Shaping a minibinder against a cytidine deaminase

A phenylalanine sits on a helix of this target, its greasy ring surrounded by charged and polar neighbours. The protein is a cytidine deaminase from Candidatus Magasanikbacteria, or possibly one domain of it. All structures here are computed, and the effect of each swap is inferred from a prediction rather than measured.

The target reads: MEEKMKVVSFTSLPVWQQKLIFDADEARRHSSSPYSKFKVGAAIQCSQPNTDPVVVYLGCNVENAMYVVTHAEQAAINEACLNEPEKPYIIAIAVVLPAETIDQHALPCGYCRQWIREFGSDDTLVLGAKLNSAGDIWQVEVVTLEELLPFSFGPNNLGK

The starting binder, of 82 residues, reads: DEERRELIREVRERLRILREGYREAEELARRRDDDTDRFYLRQIRILFDRVADRLERDEVDEEDAENAFDLIYYMLDYIRRR

Predicted structure:
Amino acid sequence: MEEKMKVVSFTSLPVWQQKLIFDADEARRHSSSPYSKFKVGAAIQCSQPNTDPVVVYLGCNVENAMYVVTHAEQAAINEACLNEPEKPYIIAIAVVLPAETIDQHALPCGYCRQWIREFGSDDTLVLGAKLNSAGDIWQVEVVTLEELLPFSFGPNNLGK
Amino acid sequence: DEERRELIREVRERLRILREGYREAEELARRRDDDTDRFYLRQIRILFDRVADRLERDEVDEEDAENAFDLIYYMLDYIRRR
């Protein structure tokens, strides 16, 4: 069984994935994270690539003084639910955060993986874009939701 | 010290060359009215500003500068080769 996600350069990605990552990075700049100083951005694409209009929803992490955090991924999902007439479907999600070494990942935490599962499928694409010390994208992790959350409990377990 | 000054000179010169390439790409993109060209031009401008700011603050790192220039070059090349 292969466990390895693909690690690629930003420039090797299809343009629509590059755009999704840059949307996530722009959202990241709005993060209110005065305690951790760790800014995360997320962008979810709910429309097929090359459609018009392209449907993307954004989120950034927000912290309070009690160290309670709203995650960027969940914020993007909340925006999608607010704006979609039906239950949104996540074709792809990009996450952008500081990760300066090969061993630091830019992938969703376990809590957010379950939230993505609720609105996606095993085929949902997850793009983890790593920022270097200059704040520029230097490496991208490409993985499916199945690889991140194998054998997951989901809507189909409840007959949905 | 000498190594530091050489790095700064190299980054400044590459930035100058890439800005010249940007002007050419901008003219081509204006005529084509293409969404990807506009997107890339915006990202290039952001990267130029970041590199210039780090240069002014004497905060340039060789690996980070090379990464930024690779991104700029890729996007410029995409526009100019079409």

The binder's second and third helices face a helical patch of the target around that ring, Phe22, along with the loop from Asn132 to Ile137 and the strand residue Trp138. Each round alters the baseline, the best binder so far.

What happens with phenylalanine in place of Ile46, isoleucine in place of Leu47 and asparagine in place of Arg50, all on the second helix? The combination is predicted to be severely damaging, and no reliable pose emerges. Ile46 and Leu47 only graze the target, but Arg50 forms salt bridges with target Asp25 and Asp136. Short, neutral asparagine cannot replace these, which may explain the loss, though three swaps share the blame.

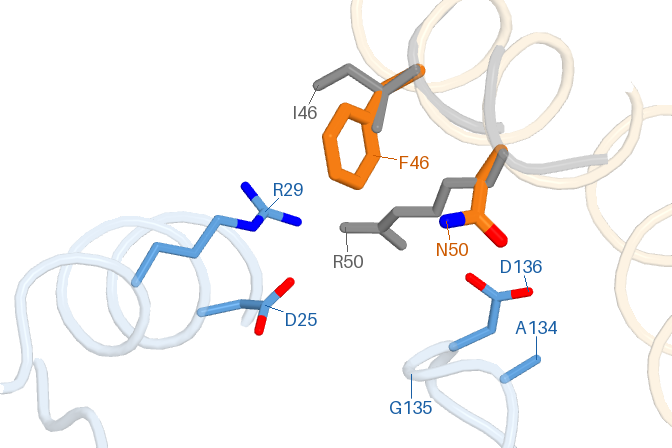
Asparagine at 50 and phenylalanine at 46, laid onto the earlier pose near target Asp25, Arg29 and Asp136, with old side chains gray, new ones orange and target residues blue. Only one of the repeated predictions is pictured each time, with dashes for its possible hydrogen bonds; the text goes by what most predictions agree on, which may be fewer bonds.

How about glutamate in place of Phe39, histidine in place of Tyr40 and, on the third helix, glutamine in place of Asp64? Heavy damage is predicted, with no dependable pose. In the baseline, Phe39 rests against target Lys19 and Phe22, Tyr40 hydrogen-bonds to target Gln18, and Asp64 to target Asn132 and Ser133. A charge on the greasy patch could be costly, as could altering the reach of either hydrogen-bonding group.

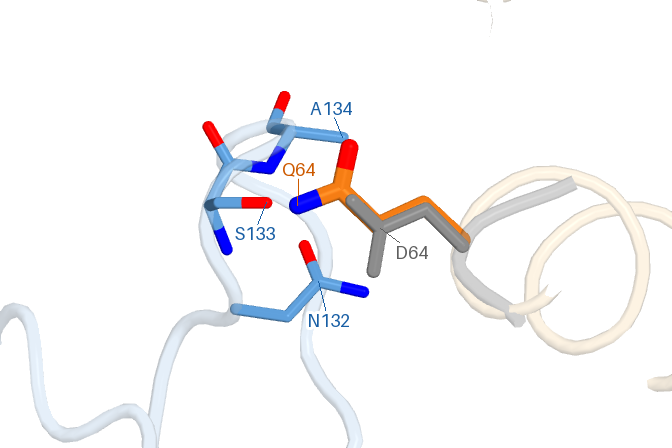
Glutamine at 64, laid onto the earlier pose beside target Asn132, Ser133 and Ala134.

And threonine in place of Tyr40, with phenylalanine in place of Leu71 on the third helix? This pair is predicted to be very damaging, leaving the placement uncertain. Threonine is probably too short to reach target Gln18, and a rigid ring may not fit where leucine meets target Phe10.

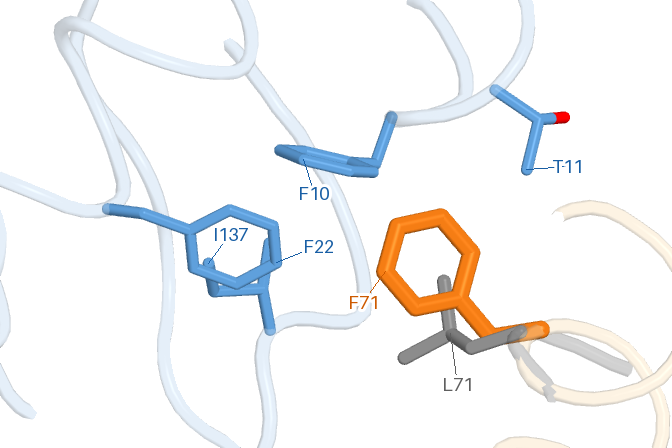
Phenylalanine at 71, laid onto the earlier pose among target Phe10, Thr11, Phe22 and Ile137.

What of valine in place of Phe39, tyrosine in place of Asp64 and serine in place of Tyr74? The prediction is severely damaging, again without a trustworthy pose. Tyr74, on the third helix, touches target Thr11 and hydrogen-bonds to Gln18. Serine and valine both give up contact surface, while tyrosine may crowd the loop that Asp64 holds.

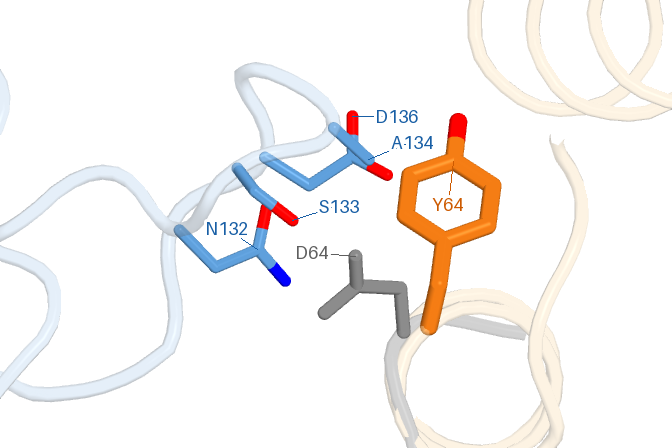
Tyrosine at 64, laid onto the earlier pose by target Asn132, Ser133, Ala134 and Asp136.

Where does arginine in place of Ile46 lead, together with alanine in place of Val51? The pair is predicted to be advantageous and becomes the baseline. Isoleucine merely brushed target Arg29, whereas arginine reaches target Glu26 and forms a salt bridge, despite the like charge of Arg29. Binder Arg50 loses its bridge to Asp25 and its hydrogen bond to the Gly135 backbone. Position 51 makes no lasting contact, so the new bridge is the likelier cause, though it is not tested alone.

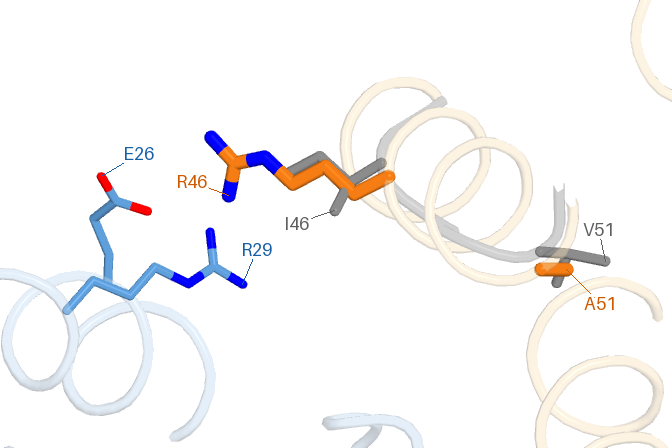
Arginine at 46 and alanine at 51, with target Glu26 and Arg29.

Does glutamate in place of Gln43, on the second helix, matter? It is predicted to be tolerated, and the baseline stands. Both side chains lie against target Phe22, presumably through the carbon stem they share, and binder Arg50 picks up contact with target Gly135.

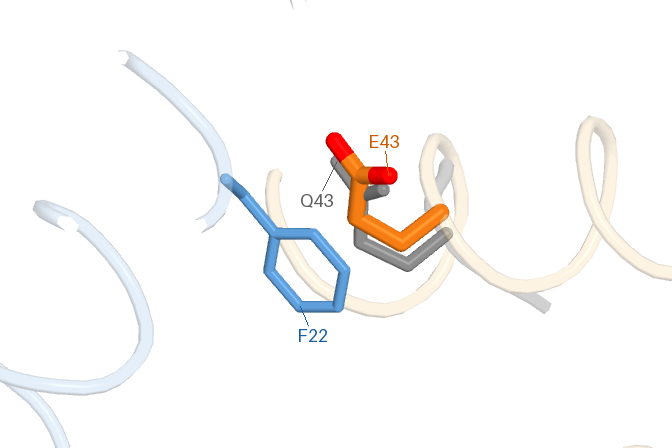
Glutamate at 43 beside target Phe22.

What about glutamate in place of Tyr73, on the third helix? This swap is predicted to be neutral and is not kept. Neither residue holds a steady contact with the target, which likely explains the indifference.

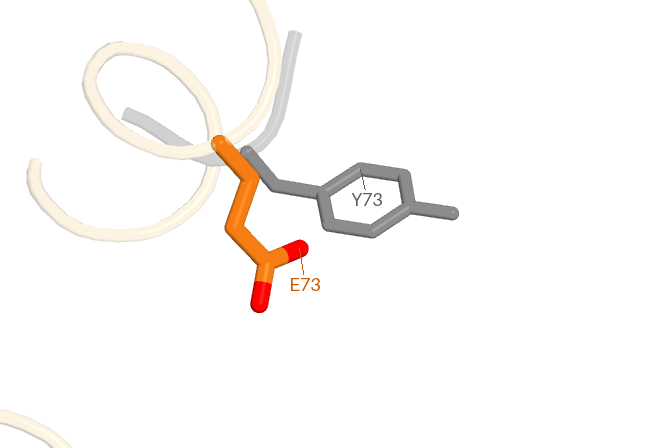
Glutamate at 73, with no target residue near enough to draw.

How does the binder fare with alanine in place of Ile8, glutamate in place of Gln43 and asparagine in place of Leu71? The set is predicted to be strongly damaging. Polar asparagine leaves target Phe10 for Thr11, and binder Tyr74 loses its hydrogen bond to Gln18, although Arg50 regains its bond to Gly135. Since glutamate alone was tolerated, suspicion falls on the lost hydrophobic contact, or on Ile8, which may support the binder's fold from the first helix.

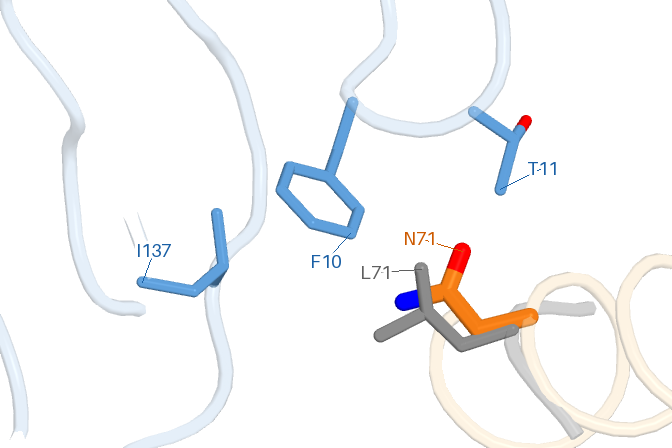
Asparagine at 71 among target Phe10, Thr11 and Ile137.

What follows from histidine in place of Glu63, on the third helix? It is predicted to be advantageous and is carried forward. Glutamate only skimmed target Trp138, and histidine has no steady partner, so its own contacts do not explain the gain. The benefit may be indirect: binder Arg50 now meets target Gly135, Arg54 gains a hydrogen bond to Ser133, and Met75 settles against Phe22.

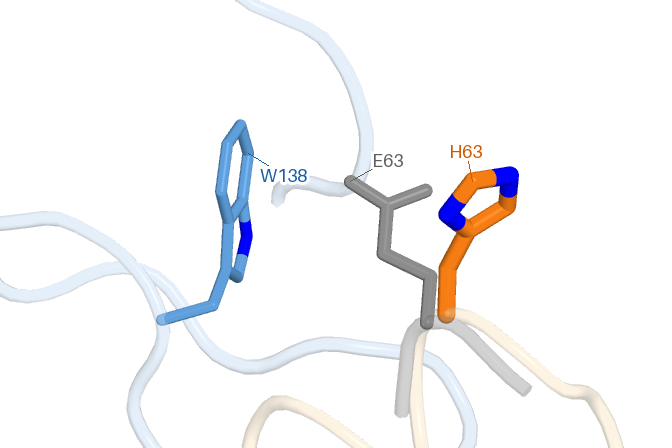
Histidine at 63, with target Trp138.

Does glutamate in place of Asp35, on the second helix, change anything? The swap is predicted to be tolerated, with no gain to keep. Either acid makes only glancing contact with target Lys19, so the extra length seems to buy nothing.

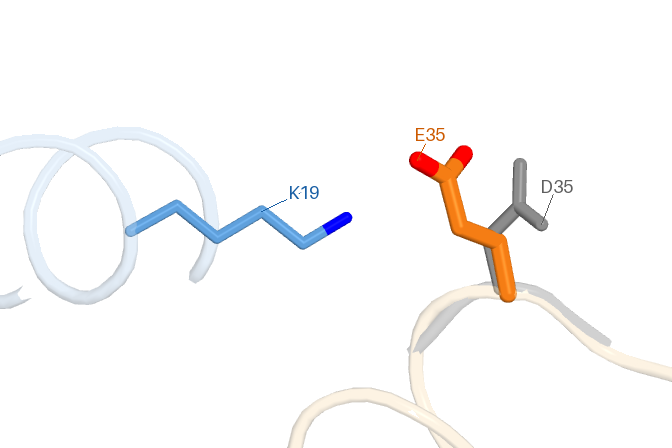
Glutamate at 35 near target Lys19.

Suppose glutamate in place of Gln43 comes with threonine in place of Asp61? The predicted effect is neutral, so the baseline stays. Position 43 still leans on target Phe22, and position 61, in a binder loop, has no steady partner. Binder Arg54 adds contact with target Ser133, to no evident benefit.

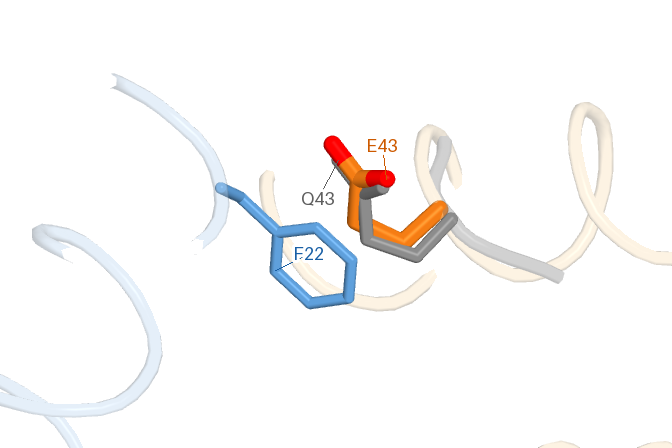
Glutamate at 43 against target Phe22.

What comes of glycine in place of Arg54 and phenylalanine in place of Leu71? Together they are predicted to be badly damaging, and no convincing pose is found. Glycine removes the side chain that hydrogen-bonds to target Ser133 and covers Ala134, and may loosen the second helix. The ring at 71 may also sit poorly against target Phe10.

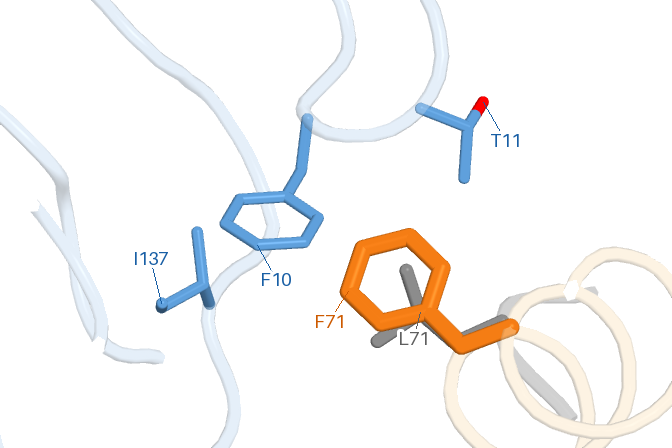
Phenylalanine at 71, with target Phe10, Thr11 and Ile137.

And glycine in place of Asp35, alanine in place of Leu47 and methionine in place of Ala68? The trio is predicted to be highly damaging. Leu47 now lies against target Asp136, and alanine nearly gives up that contact, while methionine takes it up from the third helix. Glycine loses the faint touch on target Lys19, and binder Arg50 regains its bond to Gly135. These shifts hardly explain so large a drop; weakened helix packing might.

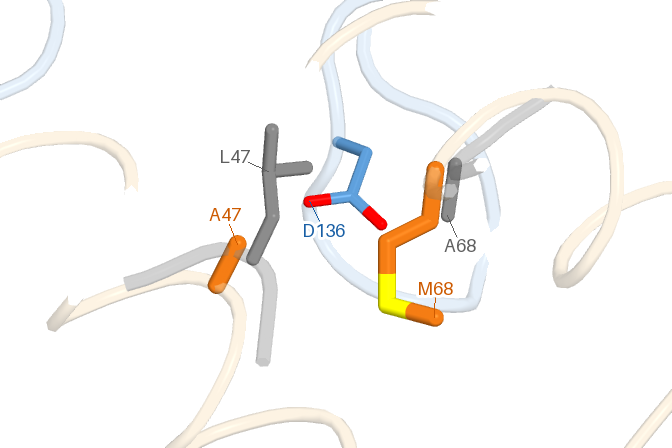
Alanine at 47 and methionine at 68 around target Asp136.

What do methionine in place of Phe39, glutamate in place of Gln43 and glycine in place of Asp58 do? They are predicted to be advantageous, and all three enter the baseline. Flexible, hydrophobic methionine keeps the contacts with target Lys19 and Phe22, perhaps making room for binder Tyr40, which now reaches Phe22 too. Glu43 stays on that ring despite the like charge of target Asp25, and binder Arg54 loses its bond to the Ser133 backbone. Gly58 sits in a loop without steady target contact. Glutamate did little before, which points toward the other swaps without separating them.

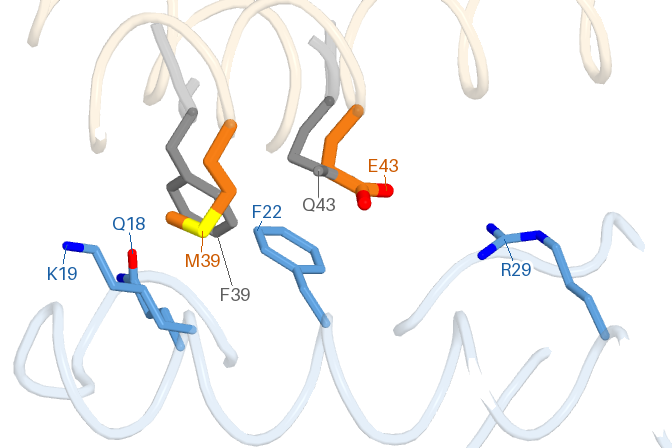
Methionine at 39 and glutamate at 43, with target Gln18, Lys19, Phe22 and Arg29.

How about methionine in place of Tyr40 and alanine in place of Leu71? Severe damage is predicted, with no credible pose. Methionine lacks the hydroxyl that suits target Gln18, and alanine is probably too small to reach target Phe10.

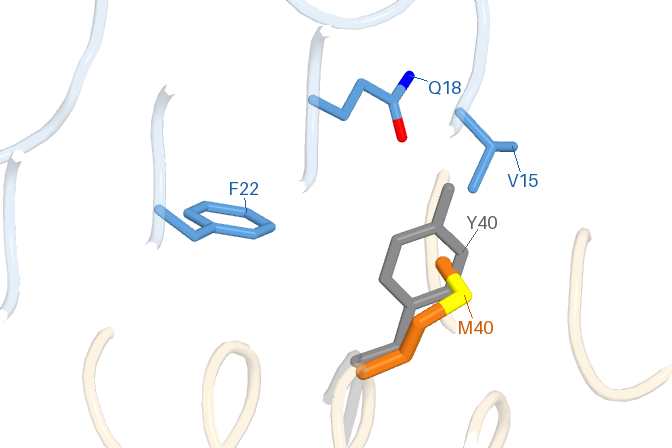
Methionine at 40, laid onto the earlier pose near target Val15, Gln18 and Phe22.

The best design carries Met39, Glu43, Arg46, Ala51, Gly58 and His63, and is predicted to be far better than the start, with a confidently modelled interface.

Its sequence is: DEERRELIREVRERLRILREGYREAEELARRRDDDTDRMYLREIRRLFDRAADRLERGEVDEHDAENAFDLIYYMLDYIRRR

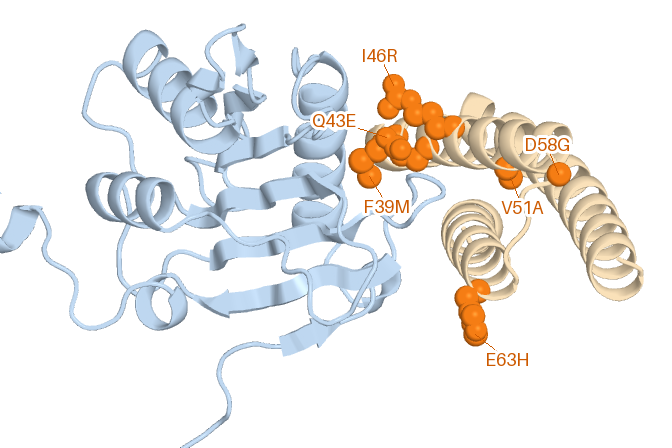
The final complex, target pale blue and binder pale orange, with side chains that differ from the start as orange spheres.

So what does this target want? The predictions favor covering its Phe22 with hydrophobic side chains and carbon stems, here from binder Met39, Tyr40, Glu43 and Met75. They favor tyrosines at 40 and 74 to hydrogen-bond with target Gln18, and leucine at 71 against Phe10. Long positive side chains suit the target's acids, with Arg46 on Glu26 and Arg50 on Asp136, which Leu47 also touches. Along the target's loop, binder Arg54 and Asp64 bond to Ser133, while Asn67 bonds to the Ile137 backbone and rests on Trp138.

The predictions argue against shortening the arginines at 50 and 54, enlarging Asp64, or replacing Tyr40, Leu71 or Tyr74. Those swaps always came in company, however, so each warning remains an inference.